Engineer: Which surface of the target does the binder cover? The target is a DUF7793 domain-containing protein from Flavobacteriaceae, possibly just one domain of it, and the binder is a 65-residue minibinder.
Target sequence: MKKSFENSYATYSLVNNILCVSYKKGQLITLPAAKKIVSDRLRLQDHISLPVLCNISDFQYANYAARNYLAHTGSLLTQAVAIVCADIEQQSMSTYFIDVCVPSVPTRVFLDEPSAFQFLHNYKKVRL
Starting binder: MSDLDKLREFIKKHVPDITDEELEKLINRQGPAILSFFYGGEFDENISDEELEALVGFVRWWLSR

Predicted starting complex, target first:
Amino acid sequence: MKKSFENSYATYSLVNNILCVSYKKGQLITLPAAKKIVSDRLRLQDHISLPVLCNISDFQYANYAARNYLAHTGSLLTQAVAIVCADIEQQSMSTYFIDVCVPSVPTRVFLDEPSAFQFLHNYKKVRL
Amino acid sequence: MSDLDKLREFIKKHVPDITDEELEKLINRQGPAILSFFYGGEFDENISDEELEALVGFVRWWLSR
Repeated sequence: MKKSFENSYATYSLVNNILCVSYKKGQLITLPAAKKIVSDRLRLQDHISLPVLCNISDFQYANYAARNYLAHTGSLLTQAVAIVCADIEQQSMSTYFIDVCVPSVPTRVFLDEPSAFQFLHNYKKVRL
Repeated sequence: MSDLDKLREFIKKHVPDITDEELEKLINRQGPAILSFFYGGEFDENISDEELEALVGFVRWWLSR
């Protein structure tokens, strides 16, 4: 599995078996963009299920269809999702959409990456 | 008229039971985030019915907390 990848919408990096996805600034995320974001993540994962950190600090916009797609199909091959927000206002918005969309995996919202990594650490596989 | 002023009037139109105090508090604390999440940073009254339902739902959720 590659350690990093980038497309028009996001950067992806693997950090200690946690897949980090950072949304790019100034992107308008519609359904085709959401499908591309997820499709590229799935290809990078190559059938390996991972905990995922989504950094939305630079995020600007996703319409309803994109948000719904990300919450459901976008959870494929995820063990859990941590959403990292820039501020309390983004945190409130994200909390609302989680409550409404009801993601298929454990999903929580954080104001900092260290807290998000700590949450996701609980979902890393231990192989013997 | 600023995008926040436009948003304020739009919310008042679609949440007519909101008080002026509630609306002021909402716009002061959440206005920029609402513009970003629902509008991409520039207010546009021509949003889908699904987006309008989500906006009204967020407003009511936020006020009930």

Analyst: It covers a helix and a neighbouring loop. The target's helix offers E89, S92, M93, T95, Y96 and F97, a mostly greasy and aromatic strip with an acid at one end. Beside it lie F59, Q60 and N63 in the loop, then Y64 and R67. The binder answers with two helices. On helix 2, Q30 and A33 sit against E89, S36 hydrogen-bonds through its side chain to the backbone of Q60, and F37 and F38 cover M93 and F97. On helix 3, E50 and E51 sit by Y64, with E51 also pairing with R67, while F58 and W61 cover the stretch around Y96. Structures and outcomes alike are computer predictions; nothing here has been measured in a lab.

Engineer: Round one is W61N, near the end of helix 3. How does this variant bind compared with the starting design?

Analyst: It is predicted to bind more weakly, so the start remains the best design so far. W61 lies against the target's S92, T95 and Y96. The model can't place N61 reliably, so its new contacts are unknown. A likely reason is that a small polar side chain can't replace the broad aromatic surface beside Y96.

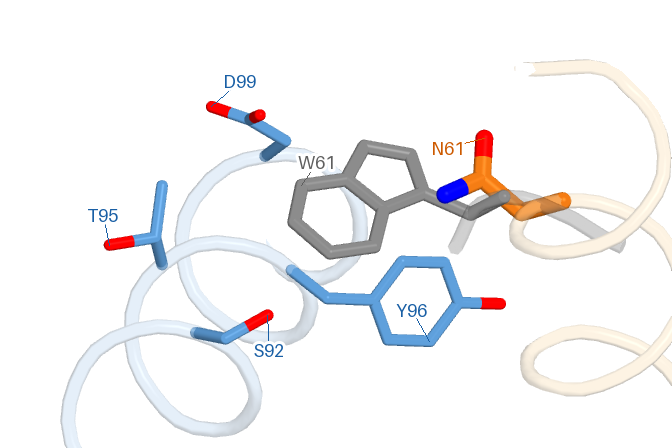
W61N in close-up, with the old side chain in gray, the new one in orange and the target's S92, T95, Y96 and D99 in blue. In every panel, a dashed line is a polar contact in that particular model; some don't hold up in repeat predictions, and the text doesn't count them.

Engineer: Next is A33H, in the middle of helix 2. What does it do to affinity?

Analyst: Nothing meaningful; predicted affinity holds steady, and the start stays in place. A33 touches only E89 on the target. H33 keeps that contact, reaches Q90 and hydrogen-bonds to D87. Elsewhere, the binder's G40 loses its backbone hydrogen bond to Q60. Perhaps the gain and the loss roughly cancel.

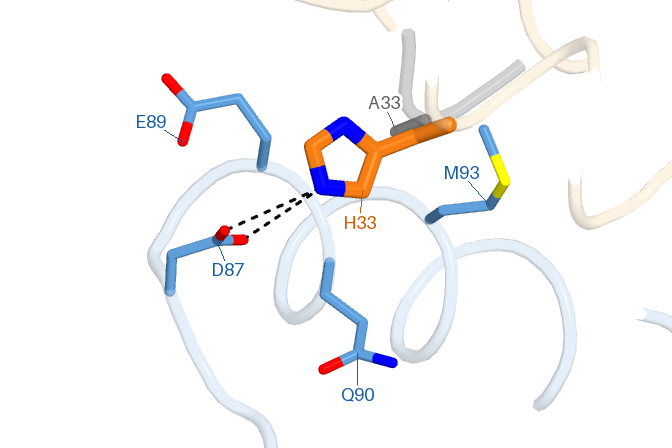
A33H beside the target's D87, E89, Q90 and M93.

Engineer: Back to position 61, this time with W61Y. Does it favour or disfavour binding?

Analyst: Neither, by prediction, and the start is kept. Y61 still lies against Y96 but gives up W61's contacts with S92 and T95. Set beside W61N, this suggests that an aromatic ring matters more here than the full size of tryptophan.

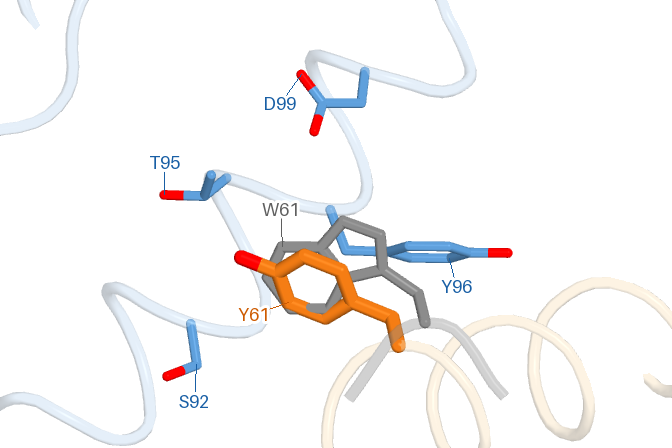
W61Y with the target's S92, T95, Y96 and D99.

Engineer: Now two changes on helix 2, Q30W/Y39D. Would this variant be preferred over the best design so far?

Analyst: No, the best design so far is predicted to bind better. Q30 sits on E89, and Y39 only grazes Y61. Neither W30 nor D39 gets a trustworthy position. Tryptophan trades a polar group for a large aromatic one, and aspartate puts a charge where a ring was; either could hurt, and the round can't separate them.

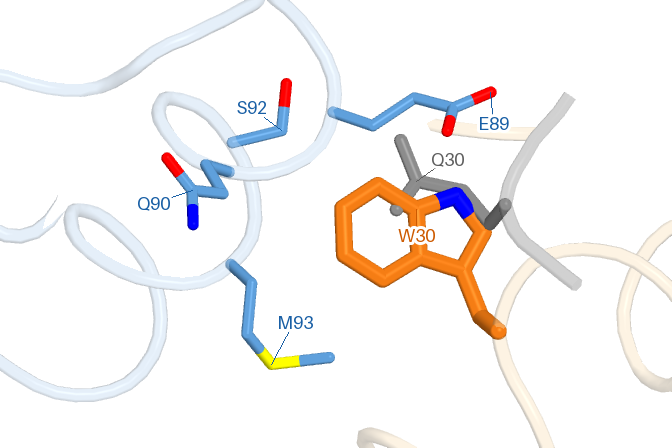
Q30W near the target's E89, Q90, S92 and M93.

Engineer: A54Q is next, on the inner face of helix 3. What happens to affinity?

Analyst: Predicted affinity rises, and A54Q is carried forward. A54 makes only glancing contact with R67, Y96 and F97. Q54 lies against Y64 and V100, its side chain hydrogen-bonds to R67, and its backbone hydrogen-bonds to Y96. E51 loses its contact with N63 along the way. The likely benefit is a longer, polar side chain that can reach R67, which alanine can't do.

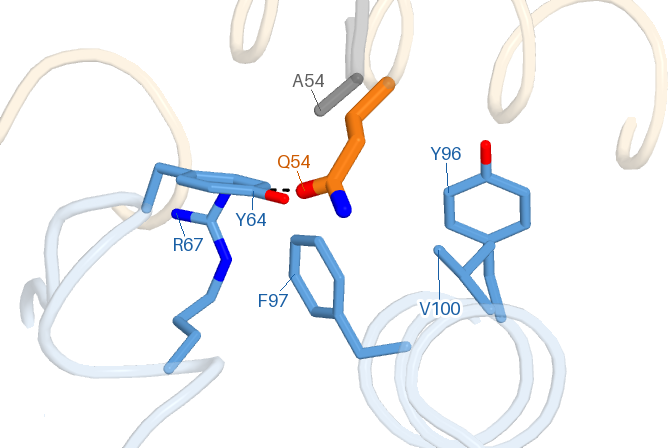
A54Q among the target's Y64, R67, Y96, F97 and V100.

Engineer: Still on helix 3, G57K. How does the variant bind against the best design so far?

Analyst: More weakly, according to the prediction, so G57 stays. It lightly touches Y96, and K57 has no dependable placement. Glycine has no side chain, so a long charged one may simply be too bulky for this spot.

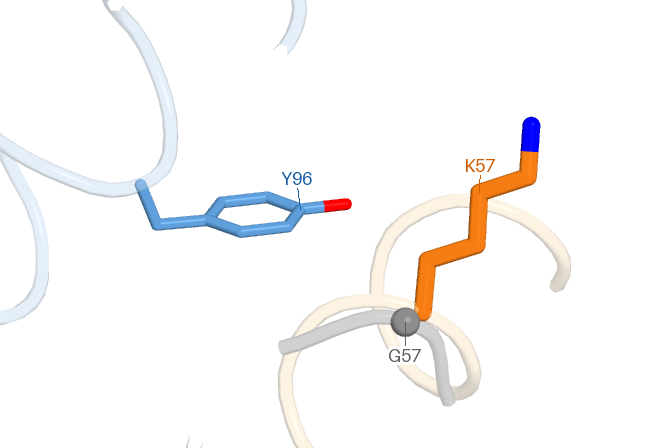
G57K beside the target's Y96.

Engineer: Position 33 again, now A33L. What does that do to affinity?

Analyst: Nothing meaningful is predicted, and A33 is kept. A33 only brushes E89 and M93, whereas L33 sits firmly on them and on Q90. R29 also gains a salt bridge with E89, while F37 lets go of Q90. The larger greasy side chain fits, yet the contacts don't explain why the added coverage brings no predicted gain.

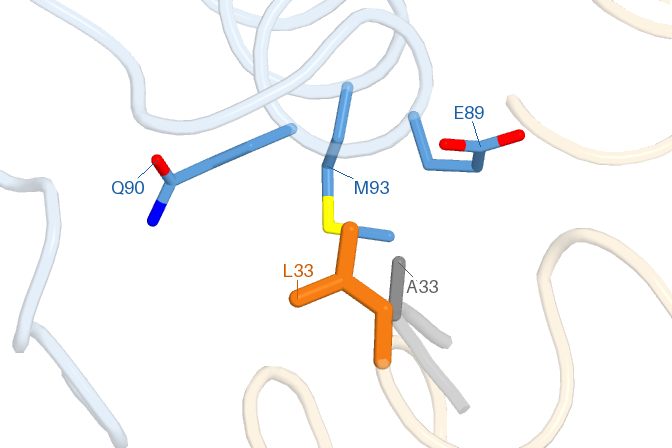
A33L against the target's E89, Q90 and M93.

Engineer: Three changes together: R29H/E50L/F58L. Do they favour or disfavour binding?

Analyst: They strongly disfavour it in the prediction, and none is kept. R29 skims E89, E50 sits on Y64, and F58 covers S92, M93 and Y96 while its backbone hydrogen-bonds to Y96. None of the replacements can be placed with confidence. Swapping F58's ring for leucine removes aromatic surface beside Y96, a plausible cost, but the blame can't be divided among the changes.

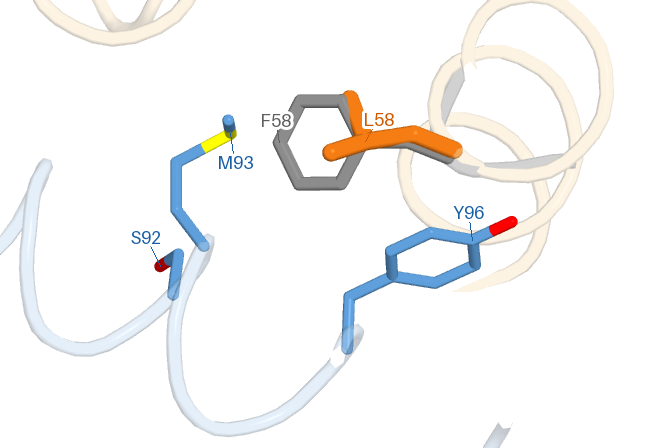
F58L with the target's S92, M93 and Y96.

Engineer: Another triple, all on helix 2: R29K/A33L/F37I. Would you prefer this variant?

Analyst: Yes, it is predicted to bind better, and all its changes are carried forward. K29 skims E89 just as R29 did. L33 sits on Q90 and M93. I37 keeps M93 and F97 but gives up F37's contacts with F59 and Q90. A33L alone made no real difference on this same background, so the gain seems to need R29K, F37I or the combination. The contacts don't show which.

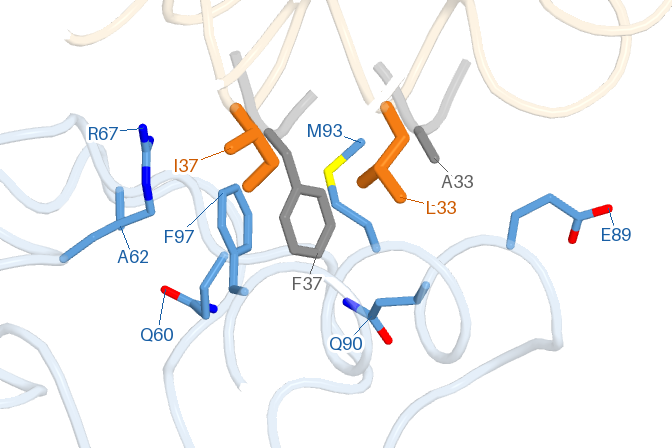
F37I and A33L near the target's Q60, A62, R67, E89, Q90, M93 and F97.

Engineer: G40K comes next, in the loop after helix 2. What happens to affinity?

Analyst: Predicted affinity falls sharply, so G40 stays. It makes only light contact with the target's L28, and K40's own position is uncertain. The contacts therefore offer no sound explanation for so large a drop.

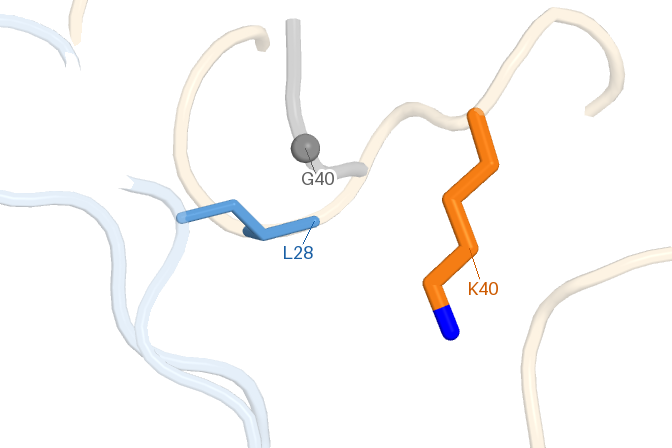
G40K, laid onto the earlier design's pose, with the target's L28.

Engineer: On helix 3, E51D trades one acid for another. How does it compare with the best design so far?

Analyst: It is predicted to bind more tightly and becomes the best design so far. E51 sits on Y64, hydrogen-bonds through its side chain to Y64's backbone and forms a salt bridge with R67. D51 keeps all of that and adds contact with N63. The negative charge facing R67 is preserved, and the slightly shorter side chain may suit the space better.

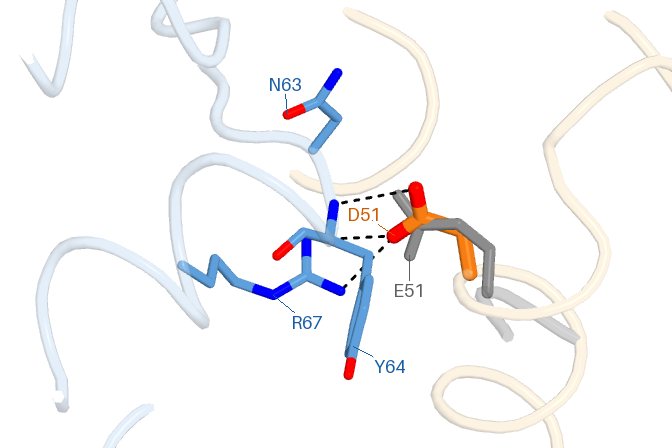
E51D beside the target's N63, Y64 and R67.

Engineer: Now Y39F/G40K, at the end of helix 2 and the start of the loop. What does the pair do to affinity?

Analyst: It raises it, by prediction, and both changes are carried forward. F39 brushes Y61 just as Y39 did. G40 barely meets L28 and Y61, whereas K40 lies against both, perhaps because lysine's long carbon chain gives them something to rest on. G40K did badly alone, but that was before E51D. So F39, D51 or both may matter to its success, and the rounds don't settle it.

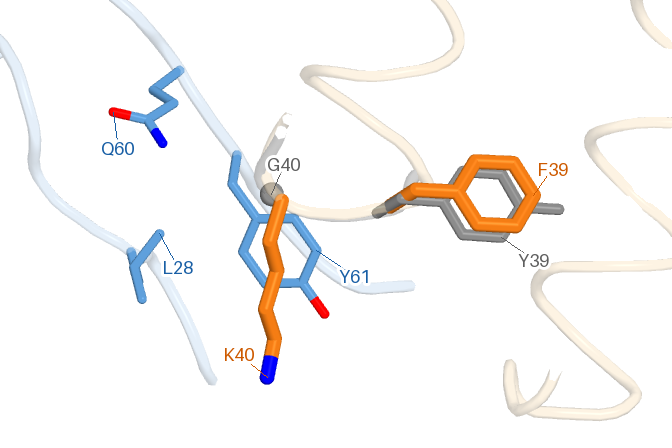
G40K and Y39F with the target's L28, Q60 and Y61.

Engineer: F58K/R65F, on helix 3 and at the binder's last residue. Do these favour or disfavour binding?

Analyst: They are predicted to disfavour it strongly, and neither is kept. F58 covers M93 and Y96, with its backbone hydrogen-bonded to Y96, while R65 only grazes S92. Neither new side chain is placed reliably. Putting a positive charge where an aromatic ring covers M93 is a likely problem, though R65F could contribute too.

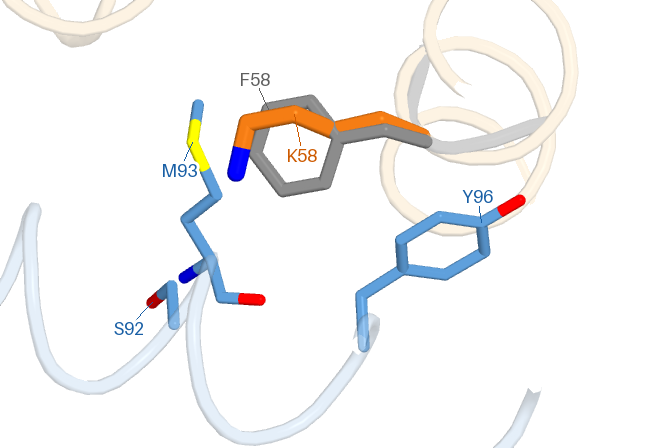
F58K, laid onto the earlier design's pose, near the target's S92, M93 and Y96.

Engineer: K25R, early in helix 2. Would this variant be preferred?

Analyst: No; neither design is predicted to bind better, and K25 stays. Neither K25 nor R25 has a lasting contact with the target, and both carry a positive charge. A swap this mild, away from the interface, would be expected to matter little.

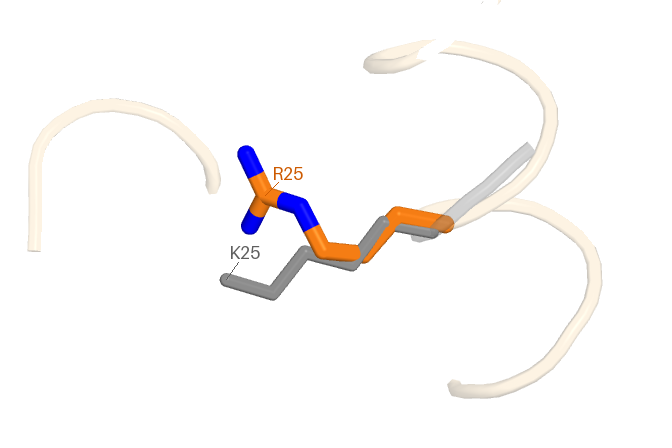
K25R, with no target residue close enough to be drawn.

Engineer: F38L/R65F pairs a helix 2 change with the end of the chain. What happens to affinity?

Analyst: Predicted affinity falls sharply, and both changes are dropped. F38 sits squarely on M93 and F97. L38 loses M93 and only skims Y61, R67 and F97. F65 finds no stable contact, and Q54's backbone hydrogen bond to Y96 disappears. Losing the phenylalanine ring from this greasy patch is a reasonable suspect, but R65F is present as well.

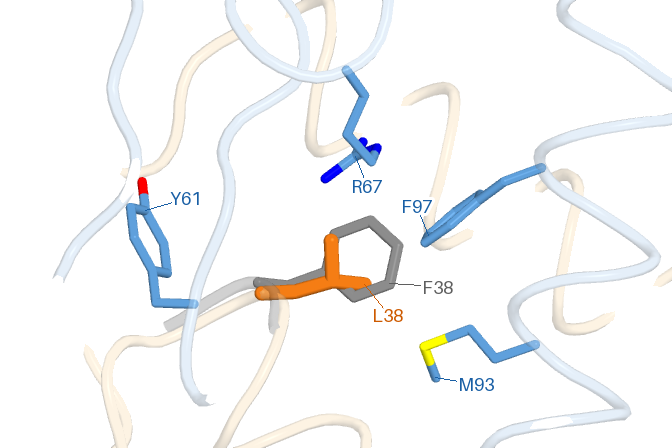
F38L among the target's Y61, R67, M93 and F97.

Engineer: K29R/F39W, both on helix 2. How does that variant bind?

Analyst: Far more weakly than the best design so far, the prediction says, so K29 and F39 remain. R29 does gain a salt bridge with E89, where K29 only skimmed it. W39, however, loses F39's light touch on Y61. I37 also loses F59, and Q54's backbone loses its hydrogen bond to Y96. Tryptophan's extra bulk may disturb the fit, though the pair can't be untangled.

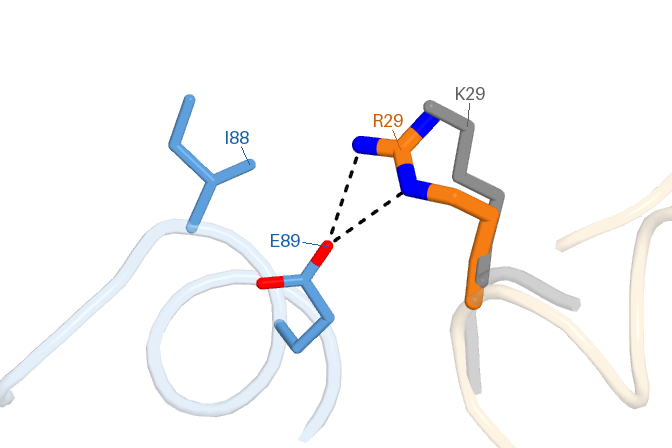
K29R beside the target's I88 and E89.

Engineer: L33M/Q54L changes one residue on each helix. What does it do to affinity?

Analyst: It lowers it by a large margin in the prediction, and neither change is kept. L33 lies on E89, Q90 and M93. Q54 sits on Y64, with its side chain hydrogen-bonded to R67 and its backbone to Y96. The model gives no clear position for M33 or L54. Leucine's side chain can't hydrogen-bond to R67, which probably hurts, but the share due to L33M is unknown.

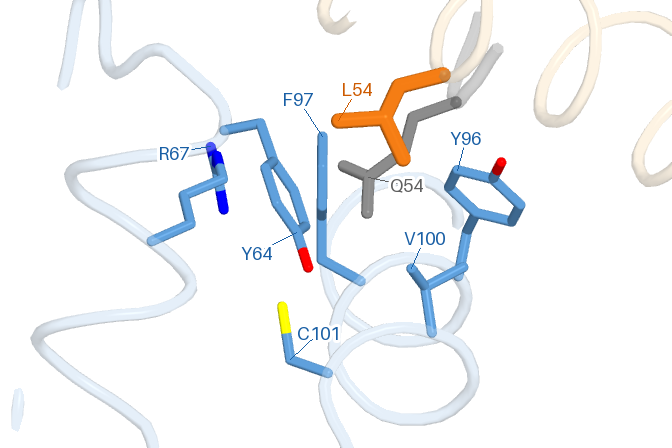
Q54L with the target's Y64, R67, Y96, F97, V100 and C101.

Engineer: And K40G/Q54S, which puts glycine back at 40. Does it favour or disfavour binding?

Analyst: It strongly disfavours it, by prediction, and both K40 and Q54 stay. G40 loses L28 and only brushes Y61. S54 still hydrogen-bonds to R67 but no longer covers Y64, and its backbone hydrogen bond to Y96 is gone. D51 comes away from Y64 too. Both new residues are smaller, so lost coverage is a fair guess, with no way to apportion it.

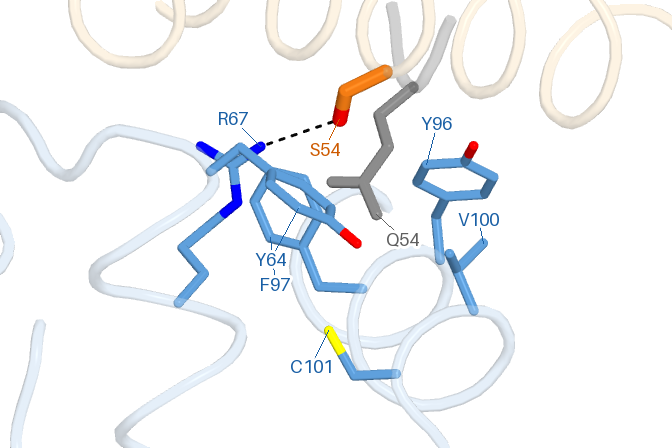
Q54S near the target's Y64, R67, Y96, F97, V100 and C101.

Engineer: Which design ends up on top, and what does it contain?

Analyst: The one from the Y39F/G40K round. It differs from the start by R29K, A33L, F37I, Y39F, G40K, E51D and A54Q, and is predicted to bind far better than the start, with a confidently modelled interface.
Final binder: MSDLDKLREFIKKHVPDITDEELEKLINKQGPLILSIFFKGEFDENISDEDLEQLVGFVRWWLSR

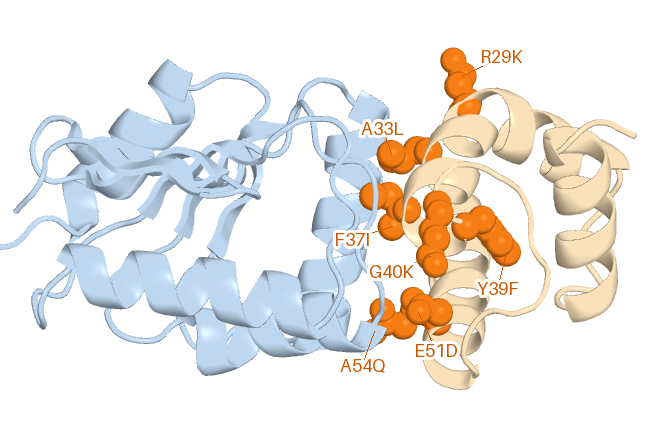
The whole final complex, with the target in pale blue, the binder in pale orange and the side chains that differ from the start as orange spheres.

Engineer: So what does this target want from a binder?

Analyst: The predictions favour greasy and aromatic side chains over M93, Y96 and F97. Position 61 wants an aromatic ring: W and Y come out level, while N does worse. Keep F at 58 and 38; their replacements did far worse, though always alongside other changes. Isoleucine works at 37 within its winning trio. Position 33 is forgiving, with A, H and L about equal when changed alone.

Around Y64 and R67, the predictions favour polar and acidic groups. Position 51 wants an acid, with D ahead of E. Position 54 wants glutamine, which clearly beats alanine; S and L fared badly, but only in pairs.

The loop needs more care. K40 can cover L28 and Y61, but its benefit appears only with F39 and D51 in place. At 39, avoid D and W, with the caution that both were tested in pairs. Leave G57 alone, since lysine there is predicted to weaken binding.

Finally, don't chase single contacts. R29 gained a salt bridge with E89 in two rounds, and neither was predicted to improve binding. Position 25, away from the interface, accepts K or R equally. Q30 and S36 touch the target in the final design, but Q30 was changed only in a pair and S36 never, so keeping them is the cautious choice rather than a tested one.